Tuning an antibody Fv against MraZ

This site on the transcriptional regulator MraZ from Sedimentisphaera poses a mixed chemical problem. Its central helix carries lysines and glutamates right beside aromatic and aliphatic side chains, with loops on its flanks. A binder has to cover the greasy parts without burying charges unpaired. All structures and binding outcomes here come from computation, and none from experiment.

Target sequence: MAFLSGEYDHKIDPESNRVSLKVELKKMLSDTGFTGTYYLTLGERGVLCLYPEKVYEHFVFKGAPKTEGGEVKDDQIVAYERMNFGFATRCEFDKQGRLLIPQRIRRRAVLGTDIVIVGVNDHLEIWDPDRWEAYAEQMLPVHNQQHGGARKAAFEEALSRNL

Starting Fv: VH: EVQLVESGGGLVQPGGSLKLSCAASGFTSTKYLAHWVRQASGKGLEWVGRISFIPPDYATAYAASMRGRLTISRDDSKNTAFLQMNSLKSDDTAMYYCVILARSIDEQWGQGTLVTVSS VL: DIVMTQSPLSLSVTPGEPASISCRSSQSVQFAEGLTFLEWYLQKPGQSPQPLIYLASKRYSGVPDRFSGSGSGTDFTLKIIRVEAEDAGTYYCMQDLHKPYTFGQGTRLEIK

Computed backbone of the complex, before any changes:
């Protein structure tokens, strides 16, 4: 069962462009069967997404925006195609369980060395921490200083609106 | 109109080889996923393998019973997928279907090409 | 390999009456919420299989709304509300989450 959830603070090694996954994230991925081949692509608003192969194939082929006749000039359709074909990179974890984030896509996602990896039901998202916090605050009308809980609640609500 | 035309089937002796083709027309995108599925006479359906659409590696996967005897490939300039079959056995006798997944169209099945392995 | 088990293997239905076909997988074919990789196909005599349902419950284009799919986890059902003569053939379920992708053994639907 691959219901990915939670948020996990990580660091990118700036020399190797790799992320060593924390134990709790590794366990969640193993328990949900989020293993094997992945695709790393740039999602909406430039958020870096990590899709399992089957999920990526589903969205590329069956989830694509449909055109009605010769009305193909929609910028959203063009951006969708660039994300699915221009930015997608096939990736796997290395022997030490590290994820490579190629420098080109890291720059396009505007990611520093501090990142937040967020489980989003059927994929992972990799955010700049400040952008993630700003997004989470937009999605919650009540500011609550509870550790971890408010961030998870905001994330879960944002998921329901953006998926 | 999207059309899939399989070809290359026929009669072959055990131990022989055949190369099946699946030519796609009615769309020009090289962004498609191709599967091969077979059906022995009077029997059910069996997935044989697939090839992805992402160059240069075009990742493939095969059913365990077919591993080592099959190669799936593609030629994007002809919009055609291939199934190379080697060391054929009598229980490989079946109708072989090409199945295409592509952007903006529903899953498409060809009409099949018959492979008969018999001495 | 995931075993897909259909029941019944054969049924005979009077035109206008409902039909129901079950499919069970040996392990879950649900990847995530909204992503249950279970397909239904109809193979009419002398034809190639035609897709009916994807993601357990979504109809492909051109499939009549008398066909409906349901279920989750490991247990799935294809229903035909009012069977018509053109519905005769063999129905297959298939999982396409885990490689190798596997089909059920088929259910032959005959019209009385």
């Amino acid at each position: 069962m691959a219901f990915l959830s939670g948020e996990y603070d990580h660091k990118i090694d700036p020399e190797s462009n790799r992320v060593s996954l924390k134990v709790e994230l590794k366990k969640m991925l193993s328990d949900t069967g989020f293993t094997g081949t992945y695709y790393l692509t740039l999602g909406e608003r430039g958020v870096l997404c990590l899709y399992p192969e089957k999920v990526y194939e589903h969205f590329v082929f069956k989830g694509a925006p449909k055109t009605e006749g010769g009305e193909v000039k929609d910028d959203q359709i063009v951006a969708y195609e660039r994300m699915n074909f221009g930015f997608a990179t096939r990736c796997e974890f290395d022997k030490q369980g590290r994820l490579l984030i190629p420098q080109r896509i890291r720059r396009r996602a505007v990611l520093g060395t501090d990142i937040v990896i967020v489980g989003v039901n059927d994929h992972l998202e990799i955010w700049d921490p400040d952008r993630w916090e700003a997004y989470a605050e937009q999605m919650l009308p009540v500011h609550n200083q509870q550790h971890g809980g408010a961030r998870k609640a905001a994330f879960e609500e944002a998921l329901s609106r953006n998926l | 109109e999207v059309q899939l035309v399989e070809s290359g089937g026929g009669l072959v002796q055990p131990g022989g080889s055949l190369k099946l083709s699946c030519a796609a027309s009615g769309f020009t995108s090289t962004k498609y996923l191709a599967h091969w599925v077979r059906q022995a006479s009077g029997k059910g359906l069996e997935w044989v393998g697939r090839i992805s659409f992402i160059p240069p590696d075009y990742a493939t996967a095969y059913a365990a019973s077919m591993r080592g005897r099959l190669t799936i490939s593609r030629d994007d300039s002809k919009n055609t997928a291939f199934l190379q079959m080697n060391s054929l056995k009598s229980d490989d006798t079946a109708m072989y279907y090409c199945v295409i997944l592509a952007r903006s169209i529903d899953e498409q099945w060809g009409q099949g090409t018959l492979v008969t392995v018999s001495s | 390999d995931i075993v897909m088990t259909q029941s019944p293997l054969s049924l005979s239905v009077t035109p206008g009456e409902p039909a129901s076909i079950s499919c069970r997988s040996s392990q879950s074919v649900q990847f995530a919420e909204g992503l249950t990789f279970l397909e239904w196909y109809l193979q009419k005599p002398g034809q190639s299989p035609q897709p009916l349902i994807y993601l357990a419950s979504k109809r492909y284009s051109g499939v009549p709304d008398r066909f409906s799919g349901s279920g989750s986890g490991t247990d799935f059902t294809l229903k035909i509300i009012r069977v018509e003569a053109e519905d005769a053939g063999t129905y297959y379920c298939m999982q396409d989450l885990h490689k190798p992708y596997t089909f059920g053994q088929g259910t032959r639907l005959e019209i009385k």

Binder residues carry H: for the heavy chain or L: for the light chain, and unprefixed residues belong to the target. Numbering is sequential along each chain rather than by an antibody scheme. Each round mutates the reference, meaning the best design so far, and is judged against it.

Round 1. Basically, H:L101E pushes predicted binding nowhere. This CDR-H3 leucine only grazes F61, and glutamate does the same, so there seems to be little packing to lose. The starting design remains the reference.

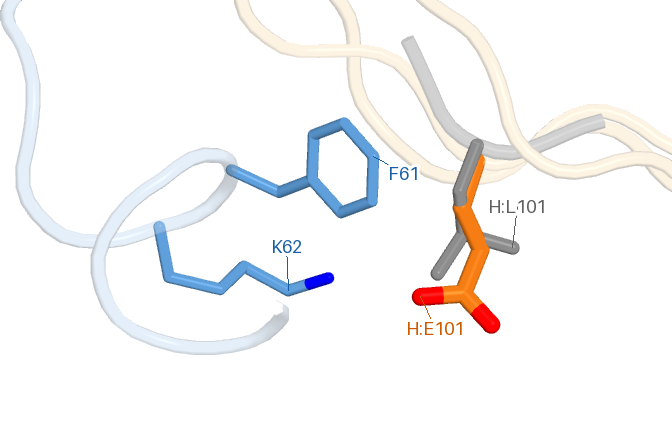
H:L101E near F61 and K62, with the old binder laid onto the new pose, the old side chain gray, the new one orange and target residues blue. Dashes in these pictures mark polar contacts in a single prediction; the text counts only contacts that most of the models share.

Round 2. The L:Y54F variant's affinity is estimated to be close to that of the reference. The framework tyrosine rests against K62, while phenylalanine only brushes it. Neither the hydroxyl nor the closer contact appears to matter much, and tyrosine stays.

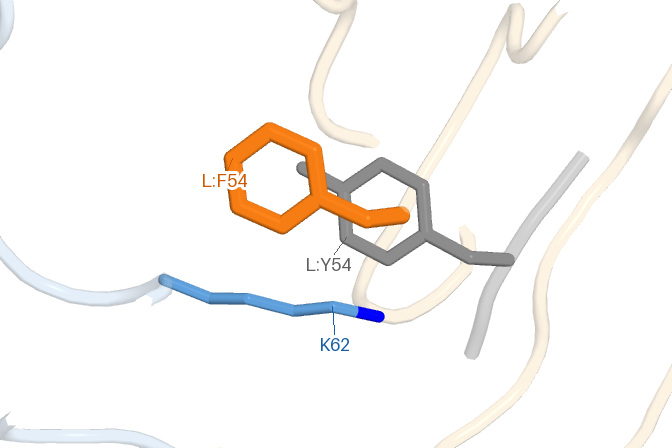
L:Y54F beside target K62.

Round 3. Note on H:K31A: modelled binding stays put. Shortening this CDR-H1 lysine gives up its packing against F85 and leaves a glancing contact with F61. Elsewhere, H:F53 picks up Y56 and H:D106 forms a salt bridge with K66, which may offset the loss. The mutation is not kept.

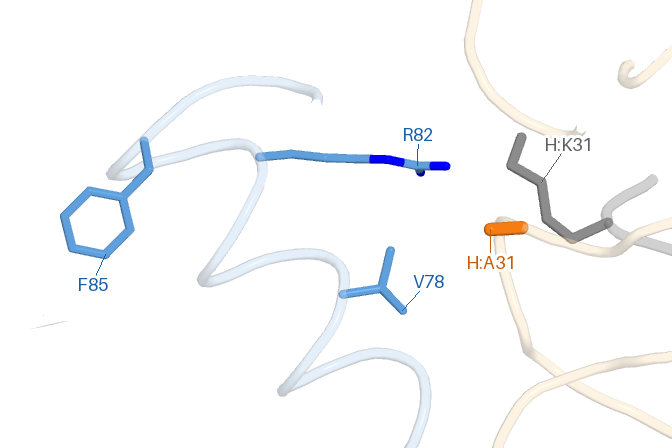
H:K31A with target V78, R82 and F85.

Round 4. For binding to the target, H:S104Y is predicted to be beneficial. The CDR-H3 serine has no lasting contact, whereas tyrosine lies against P65, T67, G70, V72 and E81. It also hydrogen bonds to E81 and pairs its backbone with that of T67. H:R103 gains hydrogen bonds to the backbones of F59 and V60, and H:F53 reaches Y56, though L:F31 leaves D122. The likely benefit is that CDR-H3 now settles against the target loop, although this round cannot separate the ring's contribution from the backbone's. This becomes the reference.

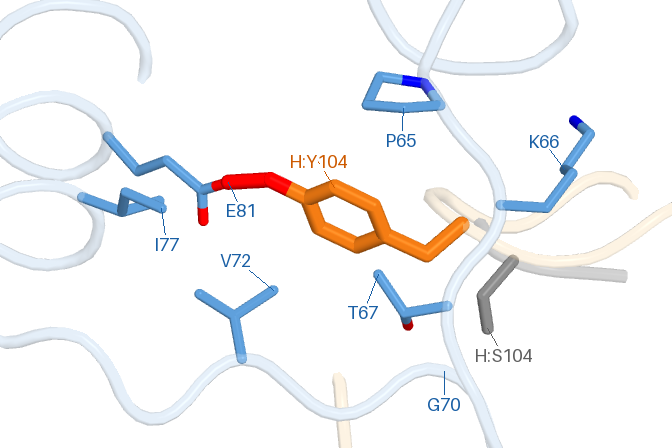
H:S104Y with target P65, T67, G70, V72 and E81.

Round 5. Basically, L:E33T pushes computed binding upward. In the current reference this CDR-L1 glutamate merely skims M1. Threonine restores a backbone hydrogen bond to N121 that the starting design had. H:Y104 adds I77 and L:F31 adds A2 and L4, while H:R103 loses its bond to F59. Removing a negative charge from a loop near the acidic D122 plausibly helps it seat. The mutation is carried forward with H:S104Y.

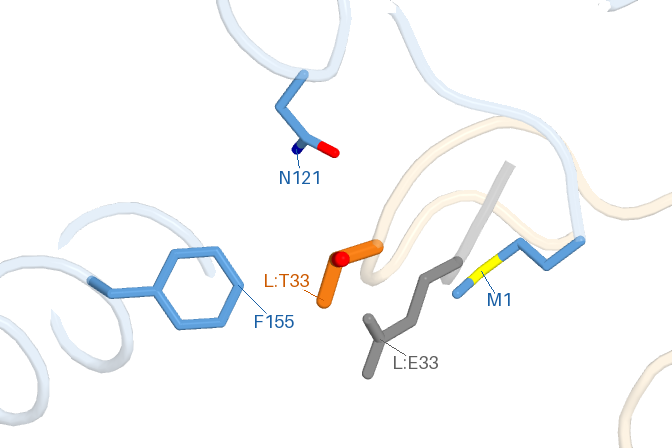
L:E33T with target M1, N121 and F155.

Round 6. The L:F37G variant's affinity is estimated to be far lower than that of the reference. The CDR-L1 phenylalanine lies against K54 and H58, a turn apart on the central helix, where a flat ring suits both the lysine's methylenes and the imidazole. With glycine, the complex cannot be placed reliably, so there are no new contacts to interpret. Lost packing and a floppier loop are both reasonable suspects. Phenylalanine stays.

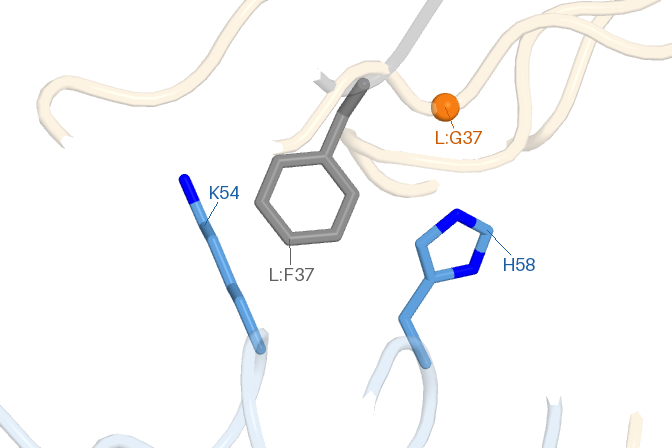
L:F37G beside target K54 and H58.

Round 7. Note on L:L55V: predicted binding holds level. The CDR-L2 leucine sits against H58, which the shorter valine hardly reaches, and H:Y104 loses contact with A64. This part of the cover over H58 apparently contributes little. The reference is unchanged.

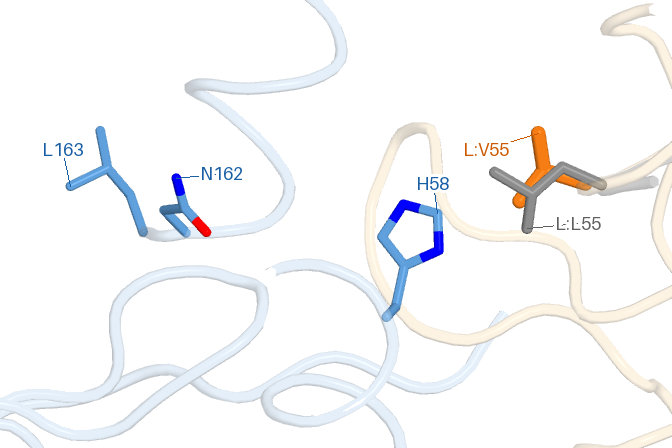
L:L55V with target H58, N162 and L163.

Round 8. Tried again on the current reference, H:L101E is expected to be neutral for binding. The leucine now packs against both F61 and K62. Glutamate keeps F61 and makes a salt bridge with K62, while L:F31 gains T32. An ion pair has to pay for stripping water from both charges, which may be why the trade comes out even. Leucine is retained.

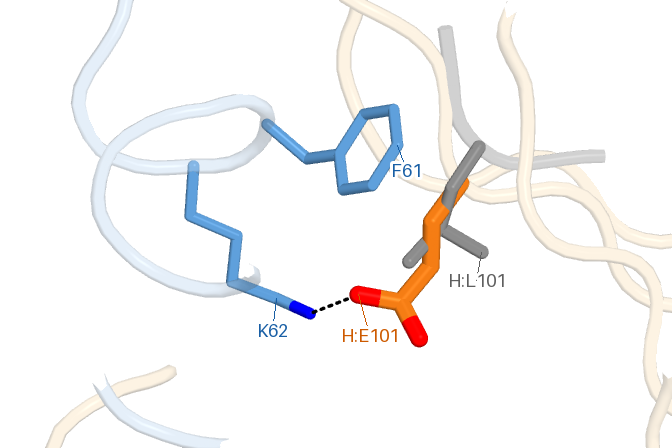
H:L101E beside target F61 and K62.

Round 9. Basically, H:K31Q leaves modelled binding where it is. Glutamine leans on F85 just as lysine does, and H:L101 slips off K62. Together with the alanine result, this suggests that the position needs neither a positive charge nor a long side chain. The mutation is set aside.

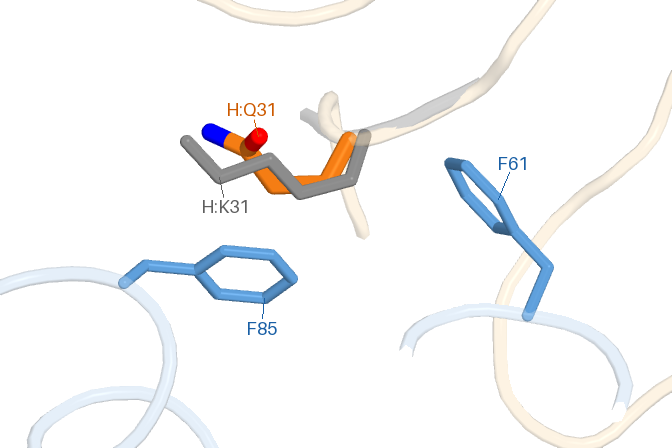
H:K31Q with target F61 and F85.

Round 10. The L:T33Q variant's affinity is estimated to be about that of the reference. Glutamine preserves the backbone hydrogen bond to N121 and adds packing against M1, while H:F53 loses V60. Glutamine is nearly glutamate's shape yet performs like threonine, which supports the idea that losing the charge is what matters in round 5. Threonine stays.

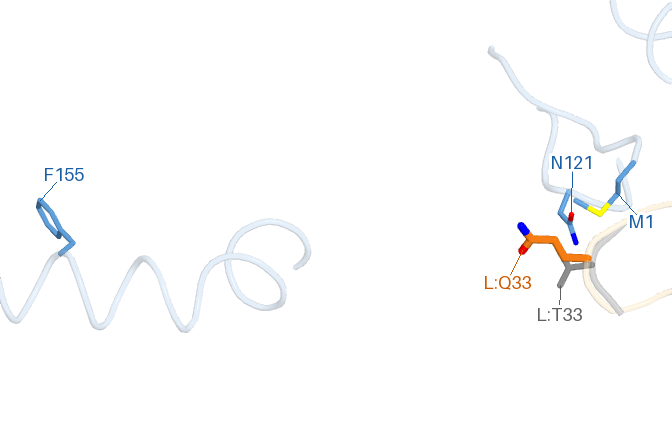
L:T33Q with target M1, N121 and F155.

Round 11. Note on L:G34W: computed binding stays put. This CDR-L1 glycine has no stable partner, while tryptophan lies against H58 and F59 and hydrogen bonds to D122. L:T33 gains packing with M1 and N121, and H:R103 trades packing against V60 for a hydrogen bond to the F59 backbone. The contacts do not explain why these additions bring no clear gain. Glycine is retained.

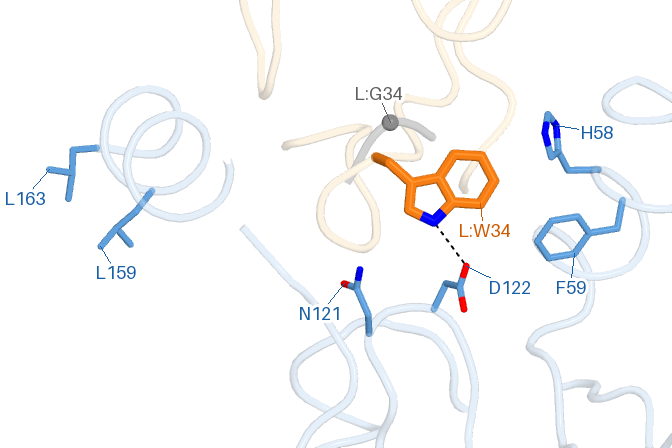
L:G34W with target H58, F59, N121 and D122.

Round 12. For binding to the target, H:I54K is predicted to be neutral. The CDR-H2 isoleucine touches the ring of Y39, whereas lysine finds no consistent partner, and H:F53 loses V60. The position is probably peripheral enough for a charge to stay in water. The reference stands.

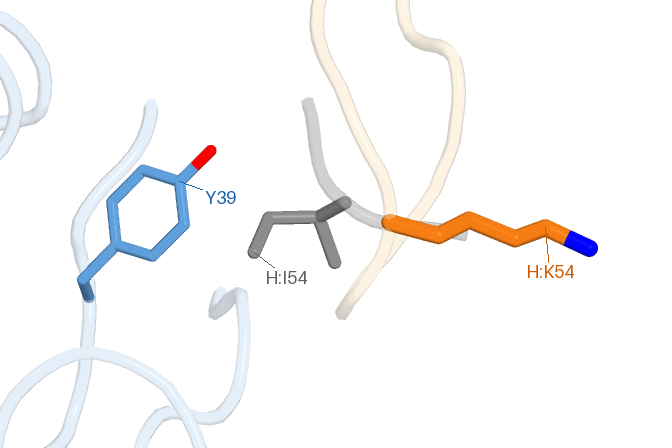
H:I54K beside target Y39.

Round 13. Basically, H:Y104G pushes predicted binding neither up nor down. Glycine gives up the tyrosine's packing against A64, P65, T67, G70, V72, I77 and E81, along with the hydrogen bond to E81, but keeps the backbone pairing with T67. H:F27 gains G69, while H:F53 loses V60 and H:L101 loses K62. Tyrosine and glycine share the T67 bond that serine lacks, so the gain in round 4 may owe more to main-chain placement than to the ring. That is tentative, since the serine design also differs at light-chain position 33. Tyrosine stays.

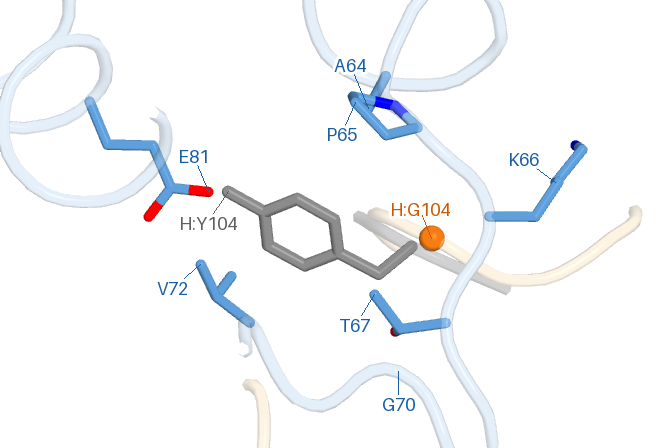
H:Y104G with target A64, P65, T67, G70, V72 and E81.

Round 14. The H:L33I variant's estimated affinity is similar to the reference's. Either isomer at this CDR-H1 position packs against E57 and F61, so the branching seems unimportant. L:F31 gains T32, while H:F53 loses V60 and L:Y54 loses K62. The mutation is not adopted.

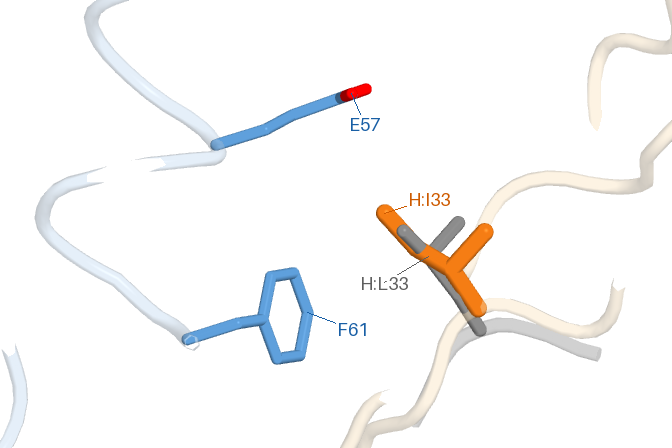
H:L33I beside target E57 and F61.

Round 15. Note on L:G34L: binding is expected to stay about the same. Leucine engages the target no more steadily than glycine does, and L:L35 comes off H58 as H:F53 comes off V60. With glycine, leucine and tryptophan all comparable, this looks like a permissive position. Glycine remains.

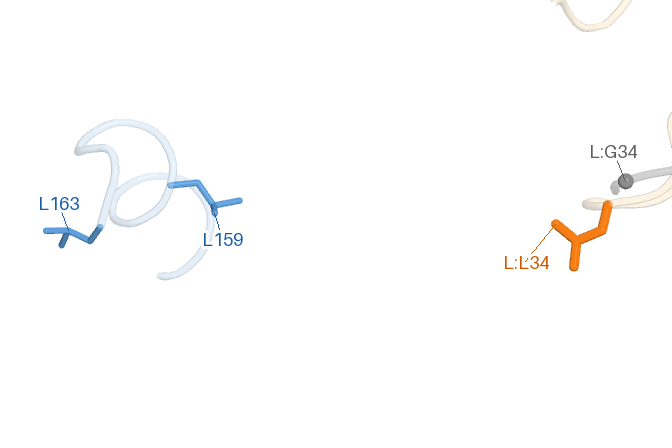
L:G34L with target L159 and L163.

Round 16. For modelled binding, L:F31L is neutral. The CDR-L1 phenylalanine nestles among A2, L4, F34, P52, V55 and D122, a mostly hydrophobic patch, and leucine retains only F34. H:R50 comes close to the like-charged K54, H:Y104 loses A64 and I77, and H:R103 swaps V60 packing for a bond to the F59 backbone. These contacts would suggest a penalty and do not account for the level result. Phenylalanine is kept.

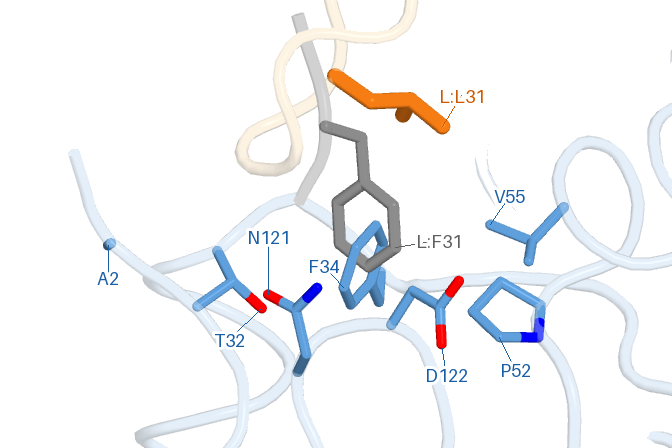
L:F31L with target A2, F34, P52, V55 and D122.

Round 17. Basically, L:L97I pushes predicted binding upward. The CDR-L3 leucine contacts F34 and K54, while isoleucine contacts F34 alone. The neighboring L:H98 gains G33 and L:F31 gains T32, although H:F53 loses V60 and L:Y54 loses K62. Beta branching restricts the backbone and may position CDR-L3 better against the stretch from T32 to F34, so the benefit is probably indirect. This becomes the reference.

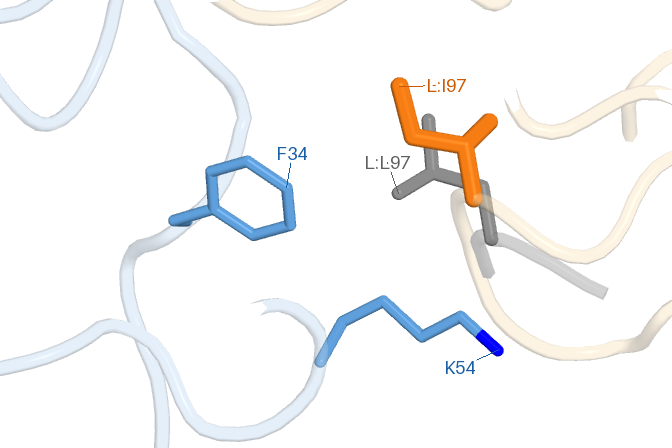
L:L97I beside target F34 and K54.

The best design overall is H:S104Y/L:E33T/L:L97I. It is predicted to bind far better than the starting Fv, and its interface is modelled with confidence.

Final Fv: VH: EVQLVESGGGLVQPGGSLKLSCAASGFTSTKYLAHWVRQASGKGLEWVGRISFIPPDYATAYAASMRGRLTISRDDSKNTAFLQMNSLKSDDTAMYYCVILARYIDEQWGQGTLVTVSS VL: DIVMTQSPLSLSVTPGEPASISCRSSQSVQFATGLTFLEWYLQKPGQSPQPLIYLASKRYSGVPDRFSGSGSGTDFTLKIIRVEAEDAGTYYCMQDIHKPYTFGQGTRLEIK

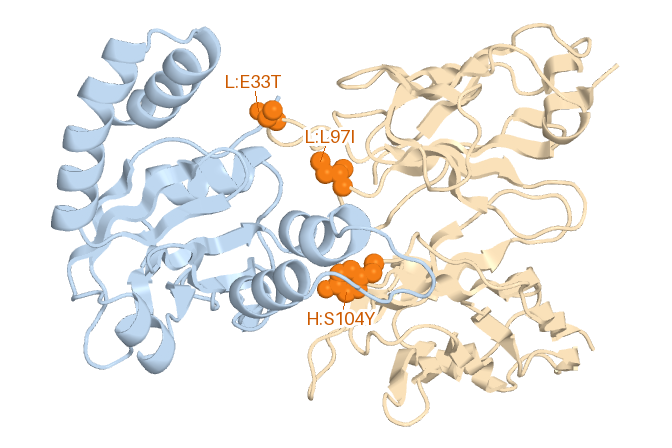
The whole final complex, with the target pale blue, the binder pale orange and the side chains of H:S104Y/L:E33T/L:L97I as orange spheres.

So what does this target want? The predictions favor keeping L:F37 against K54 and H58, though only glycine is tested as an alternative. They favor a residue at H:104 that lets the backbone pair with T67, as tyrosine and glycine both do. At L:33 they favor an uncharged polar residue, threonine or glutamine, next to N121, and at L:97 they favor isoleucine over leucine against F34.

Around those positions, the final model covers F61 with the hydrophobic H:L33, H:F53 and H:L101, and it pairs up the target's charges. H:R50 meets E53 and E57, L:K99 meets E53, and H:R103 meets E81. L:D96 meets K54 and joins L:E39 and H:E107 at K62. None of these charged binder residues is mutated here, so their individual worth is unknown.

The predictions argue against glycine at L:37, glutamate at L:33 and serine at H:104. They show little reward for adding bulk at L:34, building a salt bridge from H:101 or varying H:31. On this surface, they seem to favor well-seated loops over simply adding side-chain contact.